Side chains at the interface of a bL25 minibinder

A phenylalanine on a helix of large ribosomal subunit protein bL25 marks this binding site, among strands and loops dotted with histidines. The binder, a helical protein of 90 residues, meets this target mainly through its fourth helix. Every structure here is predicted, and every change in binding is a computer model's judgment, not a measurement.

Target: MAEQKYRYTLHAVVREEQGKGASRRLRRQGLVPAIIYGGNTEPQAIAIKQDELKKNAKNHSFFSQIINLKIDGQEDQEILVRDVQHHIYKPLFQHFDFQRIVRGQEITATVLLEFVGEERAPGIKTDGGIVSRHMTTVEVICRPSLLPEYIAVDLSEANIGDIITLADLKLPEGVRLVGDMEDEEFAATVVVQISYPQREEQMEDTDTAAADEEGDKEEDADKQE

Starting binder: GVAEKLLKAFFEIFRLIKKDAKKYVKTAIKKLKKFYNKQGKYLSKKDKKYVKKFLDTLKEIKQLKHLNKNTAKLELNLLFVIIIKFDKSN

A model of the two together, with the target as the first chain:
């Protein structure tokens, strides 16, 4: 699936009216107002169907991957989600901010880390080690065509006590981290650590005995920092 | 219902992400566990599944050590996706 041109596609219409009243009317029609900016072009106000946004948003990578935007009468554009406003009471989107992607210019993007191989890891599967994820995303700089869907962190040979740092990440060619990798302190930032299990009240069995925790949270009060 | 409870937890965390998000995630977990313990036997197996998924995601966010603004936005969108999937399945 490596060269699927676009994992996500959105269809939009151009807006001519803006403001609170116009935006409210759009939302009543099942549309979500949005704005596209960047790429040495003036910002453009658009609207996208709520249902289309929800369909694409089923995968979290929608918020971090390049999207193909189609507007009638315009050439297709490549965009990234930069901000999302949510309805305060309903499971509805209120507004999107998109940034245009310009081919030939590097972009900064947040990329998801995928922790793989945990099922085969001796320190996890056999020895009961706990995967302590210190980070789930990294910020990268790359050309748009090189933006990965995720960066894999392989735990298949992990043992208790193992630490994977930013320096240990295997980045695709042409992709570099935001930050000073020559700074040893930054490069040693922990991404994931395999630690000893801590045997205290895990939730595993308490879901069958919901009353077992019985508001006796004196211990939880002590754990407040 | 369930959707309303999940939305309230989401917005408590989202609104305050710039300040002390870890503390508010901890509070949201506590409130949702209390809700689940009180109402759990009246919930369908499907509703229980979504509440647990939402709680598991909150627990994961609480454990993060490096929660910058952009990372926090992505994690919060994950929580919202759980709510969207729940709403579509009902």
């Amino acid at each position: 699936m490596a060269e699927q041109k676009y994992r996500y596609t959105l269809h939009a219409v151009v807006r001519e009216e803006q403001g609170k009243g116009a935006s409210r009317r759009l939302r009543r029609q099942g549309l979500v107002p949005a704005i596209i900016y960047g790429g040495n072009t003036e910002p453009q106000a658009i609207a996208i169907k709520q249902d289309e946004l929800k369909k694409n948003a089923k995968n979290h990578s929608f918020f971090s991957q390049i999207i193909n935007l189609k507007i009638d009468g315009q050439e297709d554009q490549e965009i990234l989600v930069r901000d999302v406003q949510h309805h305060i009471y309903k499971p509805l989107f209120q507004h999107f901010d998109f940034q245009r992607i310009v081919r030939g210019q590097e972009i900064t993007a947040t990329v998801l880390l995928e922790f793989v191989g945990e099922e085969r890891a001796p320190g996890i599967k056999t020895d009961g080690g706990i995967v302590s994820r210190h980070m789930t995303t990294v910020e990268v700089i790359c050309r748009p065509s090189l933006l990965p869907e995720y960066i894999a962190v392989d735990l298949s040979e992990a043992n208790i006590g193992d630490i994977i740092t930013l320096a240990d990440l295997k980045l695709p060619e042409g992709v570099r981290l935001v930050g000073d990798m020559e700074d040893e302190e930054f490069a040693a930032t922990v991404v994931v650590q395999i630690s000893y299990p801590q045997r205290e009240e895990q939730m595993e069995d308490t879901d069958t005995a919901a009353a077992d925790e019985e508001g006796d949270k004196e211990e939880d009060a002590d754990k407040q920092e | 219902g369930v959707a309303e409870k999940l939305l309230k937890a989401f917005f408590e965390i989202f609104r305050l992400i710039k300040k002390d998000a870890k503390k508010y995630v901890k509070t949201a977990i506590k409130k949702l566990k209390k809700f689940y313990n009180k109402q759990g036997k009246y919930l369908s197996k499907k509703d229980k599944k979504y509440v647990k998924k939402f709680l598991d995601t909150l627990k994961e966010i609480k454990q993060l050590k490096h929660l910058n603004k952009n990372t926090a936005k992505l994690e919060l969108n994950l929580l919202f996706v759980i709510i969207i999937k729940f709403d579509k399945s009902n």

Each variant is built on the current lead, initially the starting binder, and compared with it. Replacements are always in the binder.

N77G removes a fourth-helix side chain that rests against target Phe63 and hydrogen-bonds to target His86. Is this variant a tighter or a looser binder than the current lead?

Prediction: Looser. No reliable pose emerges, but glycine cannot supply those side-chain contacts and may also destabilize the helix.

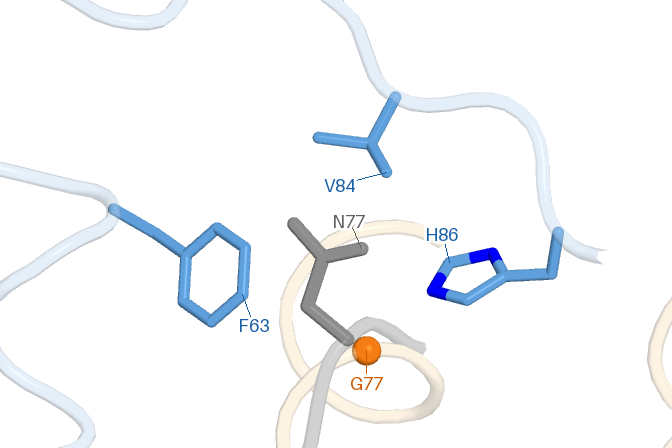
N77G near target Phe63, Val84 and His86, with the old side chain gray, the new residue orange and the target's residues blue. Here and below, any dashes link polar atoms that lie close in one sampled model; the text counts only contacts that most of the models share.

N77R puts arginine at the same position, while D87R replaces an aspartate farther along the helix that touches target Pro91. What is the verdict?

Prediction: Detrimental. The binder's placement is again uncertain. Arginine may be too long for the asparagine's niche, though either replacement could be responsible.

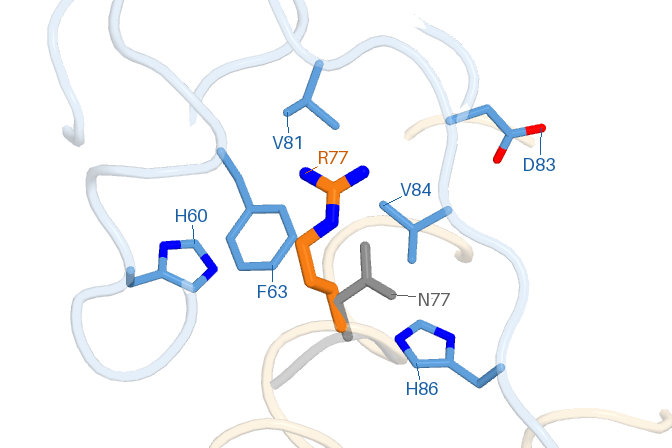
N77R near target His60, Phe63, Asp83, Val84 and His86.

Also in the fourth helix, L78F replaces a leucine touching target His60, and K88E a lysine with no lasting target contact. Would this variant be preferred over the current lead?

Prediction: Yes, it binds far better. Binder Phe78 reaches target His60, Phe63 and Leu112, and binder Glu88 forms a salt bridge with target Lys58. The binder shifts, giving up a salt bridge to target Arg133 and a hydrogen bond to the target's Lys58 backbone. Broader aromatic packing and the new charge pair may both help. This variant becomes the current lead.

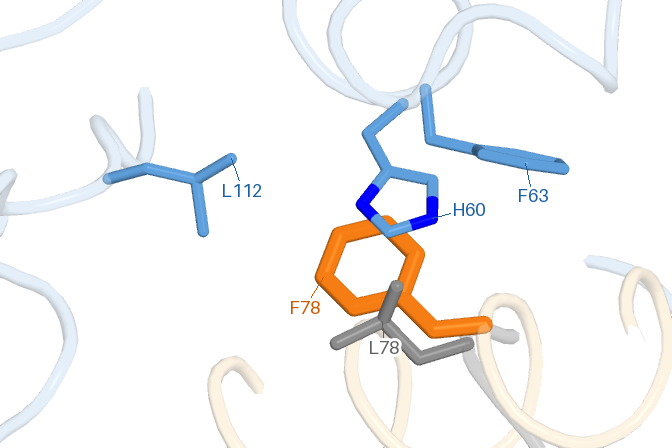
L78F beside target His60, Phe63 and Leu112.

N77V replaces the asparagine that now lies against target Phe63 and Val84 while hydrogen-bonding to His86. Better binder, worse binder, or equivalent?

Prediction: A far worse binder. Valine keeps both packing partners but loses the hydrogen bond, and the pose moves. Together with the glycine and arginine variants, this suggests that the position needs a compact polar side chain.

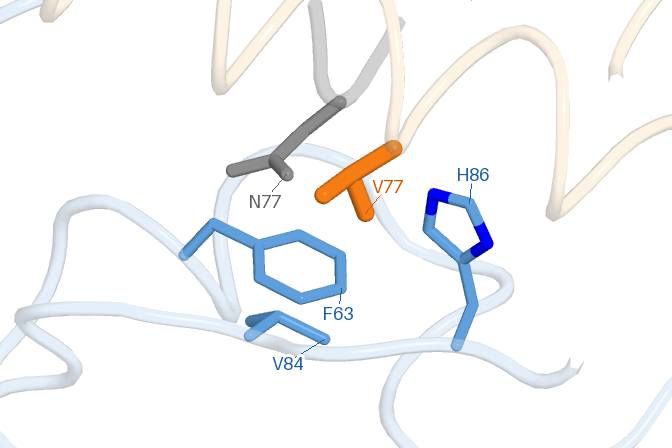
N77V beside target Phe63, Val84 and His86.

N37K changes a second-helix asparagine that has no consistent partner on the target. Is binding tighter or looser?

Prediction: Much tighter. Binder Lys37 forms a salt bridge with Asp212 in the target's acidic tail, where a positive charge plausibly suits the surroundings. The first helix also resettles: binder Phe11 gains target Tyr89, Lys90 and Pro91, while binder Leu7 and Phe10 lose contacts. N37K joins L78F and K88E in the current lead.

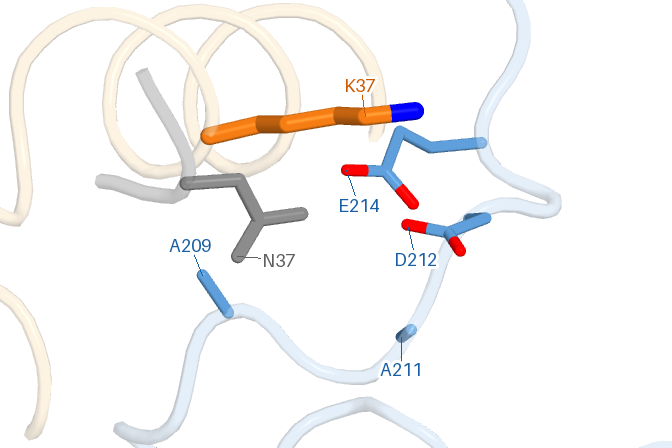
N37K near target Ala209, Ala211, Asp212 and Glu214.

K31L replaces a second-helix lysine without a stable target contact, and K85E a fourth-helix lysine lying against target Lys58. What is the verdict on this pair?

Prediction: Detrimental. Binder Leu31 finds no partner, and binder Glu85 touches target Lys58 without forming a salt bridge. The contacts do not explain the loss.

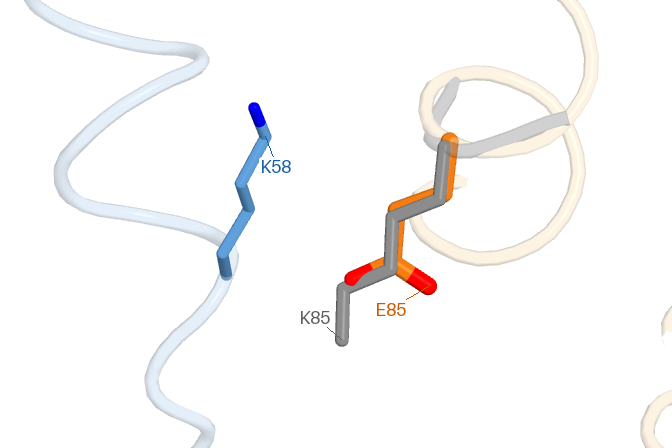
K85E beside target Lys58.

K19I changes a first-helix lysine that does not steadily touch the target. Would this variant be preferred?

Prediction: No; neither binds appreciably better. Isoleucine also stays unengaged, which probably accounts for the tolerance, although binder Phe78 loses touch with target Phe63.

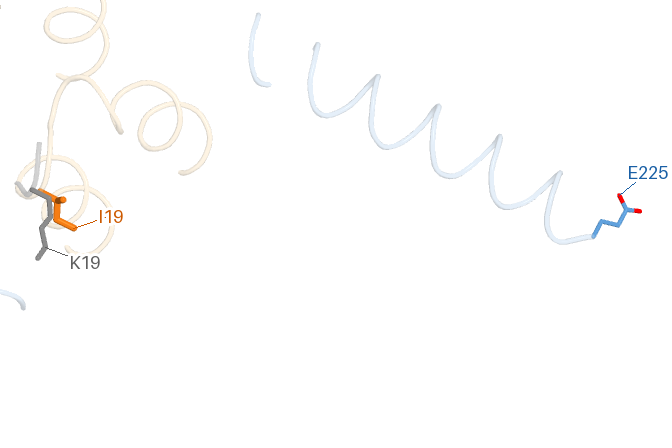
K19I with target Glu225.

K85E now comes alone, reversing the charge that lies against target Lys58. Better, worse, or equivalent?

Prediction: A worse binder, so this replacement suffices for a loss without K31L. Glutamate again makes no salt bridge, and binder Phe11 leaves target Tyr89, Lys90 and Pro91 as the pose changes. One possible cause is repulsion from binder Glu88, a helical turn away and already paired with target Lys58.

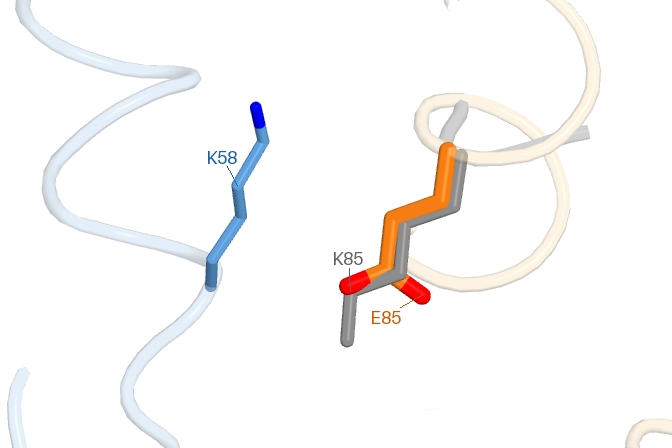
K85E next to target Lys58.

N70T replaces an asparagine early in the fourth helix that hydrogen-bonds to target Glu139. Tighter or looser?

Prediction: Neither; affinity about matches the current lead, which is retained. Threonine gives up the hydrogen bond and leans on target Thr110, apparently an even trade.

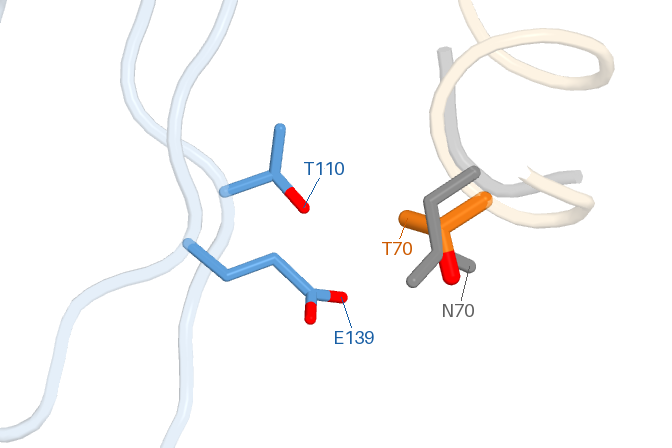
N70T near target Thr110 and Glu139.

L74G removes a fourth-helix side chain nestled against target Phe63 and Thr110, and E75D shortens its neighbor, which hydrogen-bonds to target Thr136. What is the verdict?

Prediction: Detrimental. Glycine only grazes target His60, aspartate holds no steady contact, and binder Phe78 slips off target Phe63 and Leu112. Lost packing and shorter reach may both contribute.

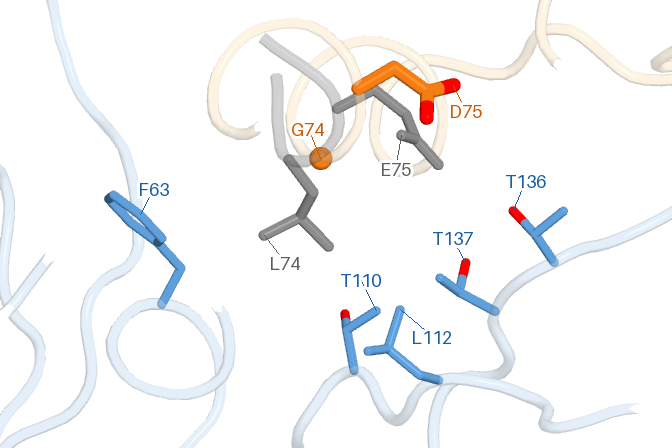
L74G and E75D near target Phe63, Thr110, Leu112, Thr136 and Thr137.

K65Y changes a loop residue that touches target His134 and shares a backbone hydrogen bond with it. I84E changes a fourth-helix residue contacting target Lys54, Pro91 and Phe93. Would this variant be preferred?

Prediction: No, the current lead binds better. Tyrosine preserves the loop's contacts, but glutamate loses target Phe93. A charge on this largely nonpolar patch is the likelier cause, though neither replacement is tested alone.

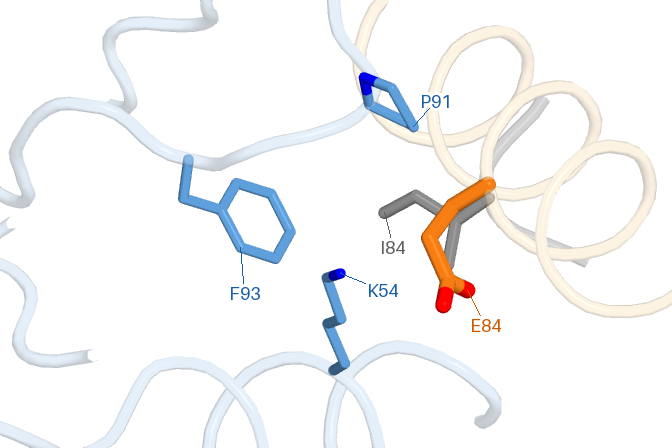
I84E beside target Lys54, Pro91 and Phe93.

A28I enlarges a second-helix alanine with no regular target partner, and L64I reshapes a loop leucine touching target Met135 and Thr136. Better, worse, or equivalent?

Prediction: Roughly equivalent, and the current lead stays. Binder Ile28 remains unengaged, and Ile64 keeps only target Thr136. A new hydrogen bond from binder Gln63 to the backbone of target Arg133 may compensate.

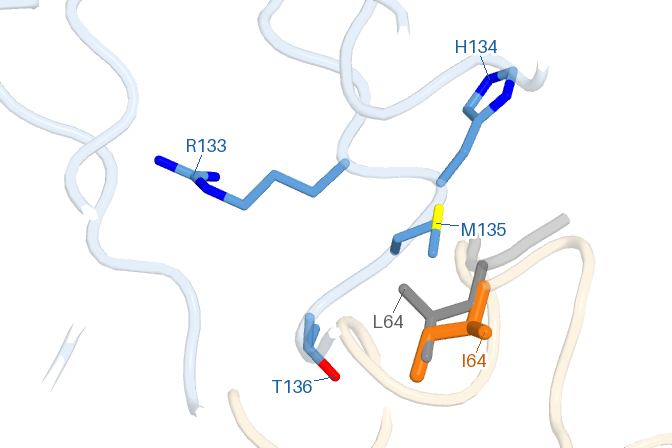
L64I near target Arg133, His134, Met135 and Thr136.

Y24W replaces a second-helix tyrosine lacking a steady target contact, and L74W the leucine against target Phe63 and Thr110. Tighter or looser?

Prediction: Much looser. Binder Trp24 gains no partner, while Trp74 keeps the leucine's and adds target His60, Ser64 and Thr137. Yet the binder shifts, and its first helix loses contacts with target His86, Lys90 and Pro91. The bulky ring may pry the interface out of position, or Trp24 may disturb the binder's fold.

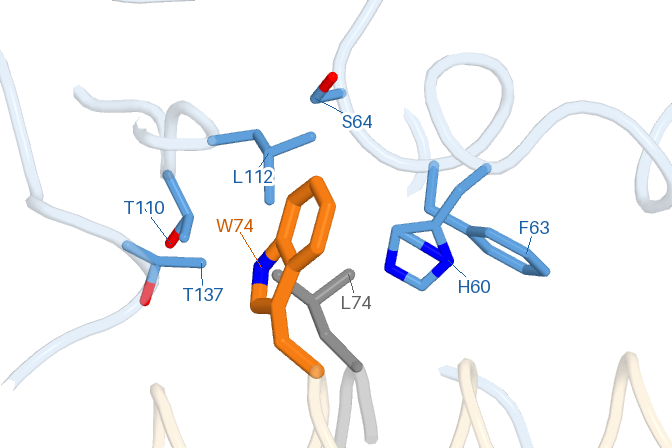
L74W among target His60, Phe63, Ser64, Thr110, Leu112 and Thr137.

E75T replaces the glutamate bonded to target Thr136, and F80D a fourth-helix ring seated among target His86, Pro91, Leu92 and Phe93. What is the verdict?

Prediction: Strongly detrimental. There is no dependable pose to inspect. Burying aspartate in that mostly hydrophobic pocket is probably costly, although threonine may share the blame.

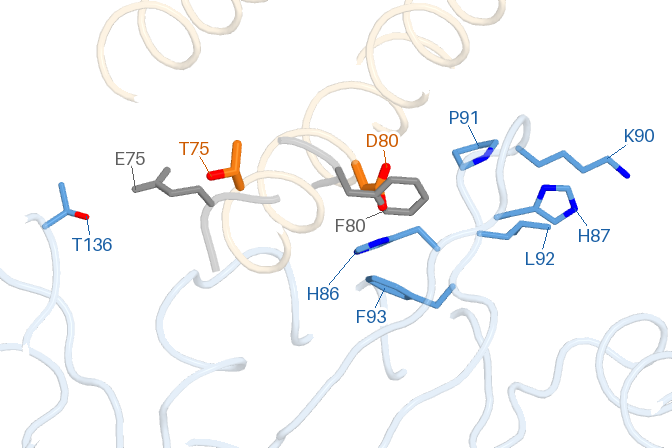
F80D and E75T laid onto the current lead's pose, near target His86, Pro91, Leu92, Phe93 and Thr136.

K19M changes the unengaged first-helix lysine, and E75H the glutamate bonded to target Thr136. Would this variant be preferred?

Prediction: No, the current lead binds far better. Methionine makes no lasting contact and histidine keeps the hydrogen bond, but binder Phe11 moves off target Lys90 and Pro91. The tolerance of K19I casts suspicion on E75H, though the contacts hardly explain so large a loss.

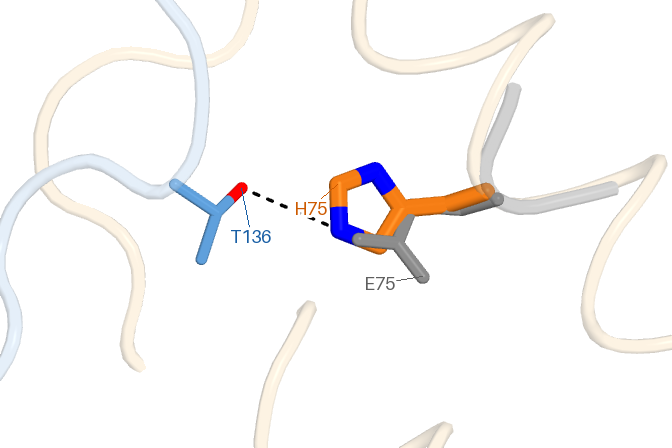
E75H beside target Thr136.

The best design overall carries N37K, L78F and K88E. It has a confidently modelled interface and is predicted to bind far better than the start.

Final binder: GVAEKLLKAFFEIFRLIKKDAKKYVKTAIKKLKKFYKKQGKYLSKKDKKYVKKFLDTLKEIKQLKHLNKNTAKLELNFLFVIIIKFDESN

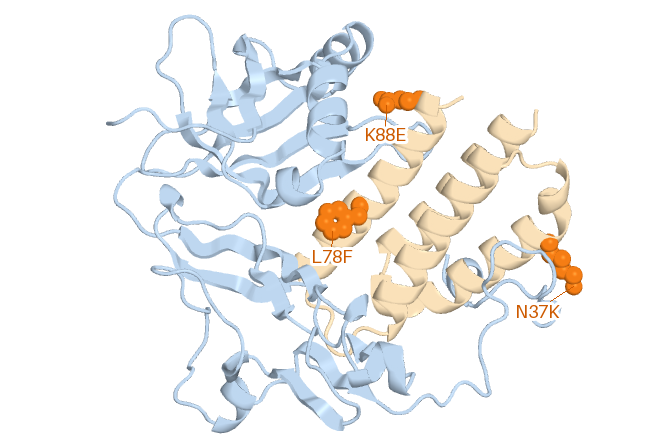
The whole final complex, with the target pale blue, the binder pale orange and the side chains from N37K, L78F and K88E as orange spheres.

For this target, the predictions favor a hydrophobic face on the binder's fourth helix: Leu74, Phe78 and Val81 around target Phe63, and Phe80 and Ile84 against target Pro91 and Phe93. Within that face they favor a compact polar residue, Asn77, bonded to target His86. At the edges they favor complementary charges, binder Lys37 for target Asp212 and binder Glu88 for target Lys58, although the benefit of Glu88 is not separated from that of Phe78. Binder Glu75 and Lys85 appear best kept, while positions 19, 28, 64 and 70 each tolerate a replacement.

The predictions disfavor glycine or valine at binder position 77 and glutamate at 85. Less certainly, since the evidence comes from paired replacements, they also disfavor acidic side chains at 80 or 84, and either a tiny or a very bulky residue at 74.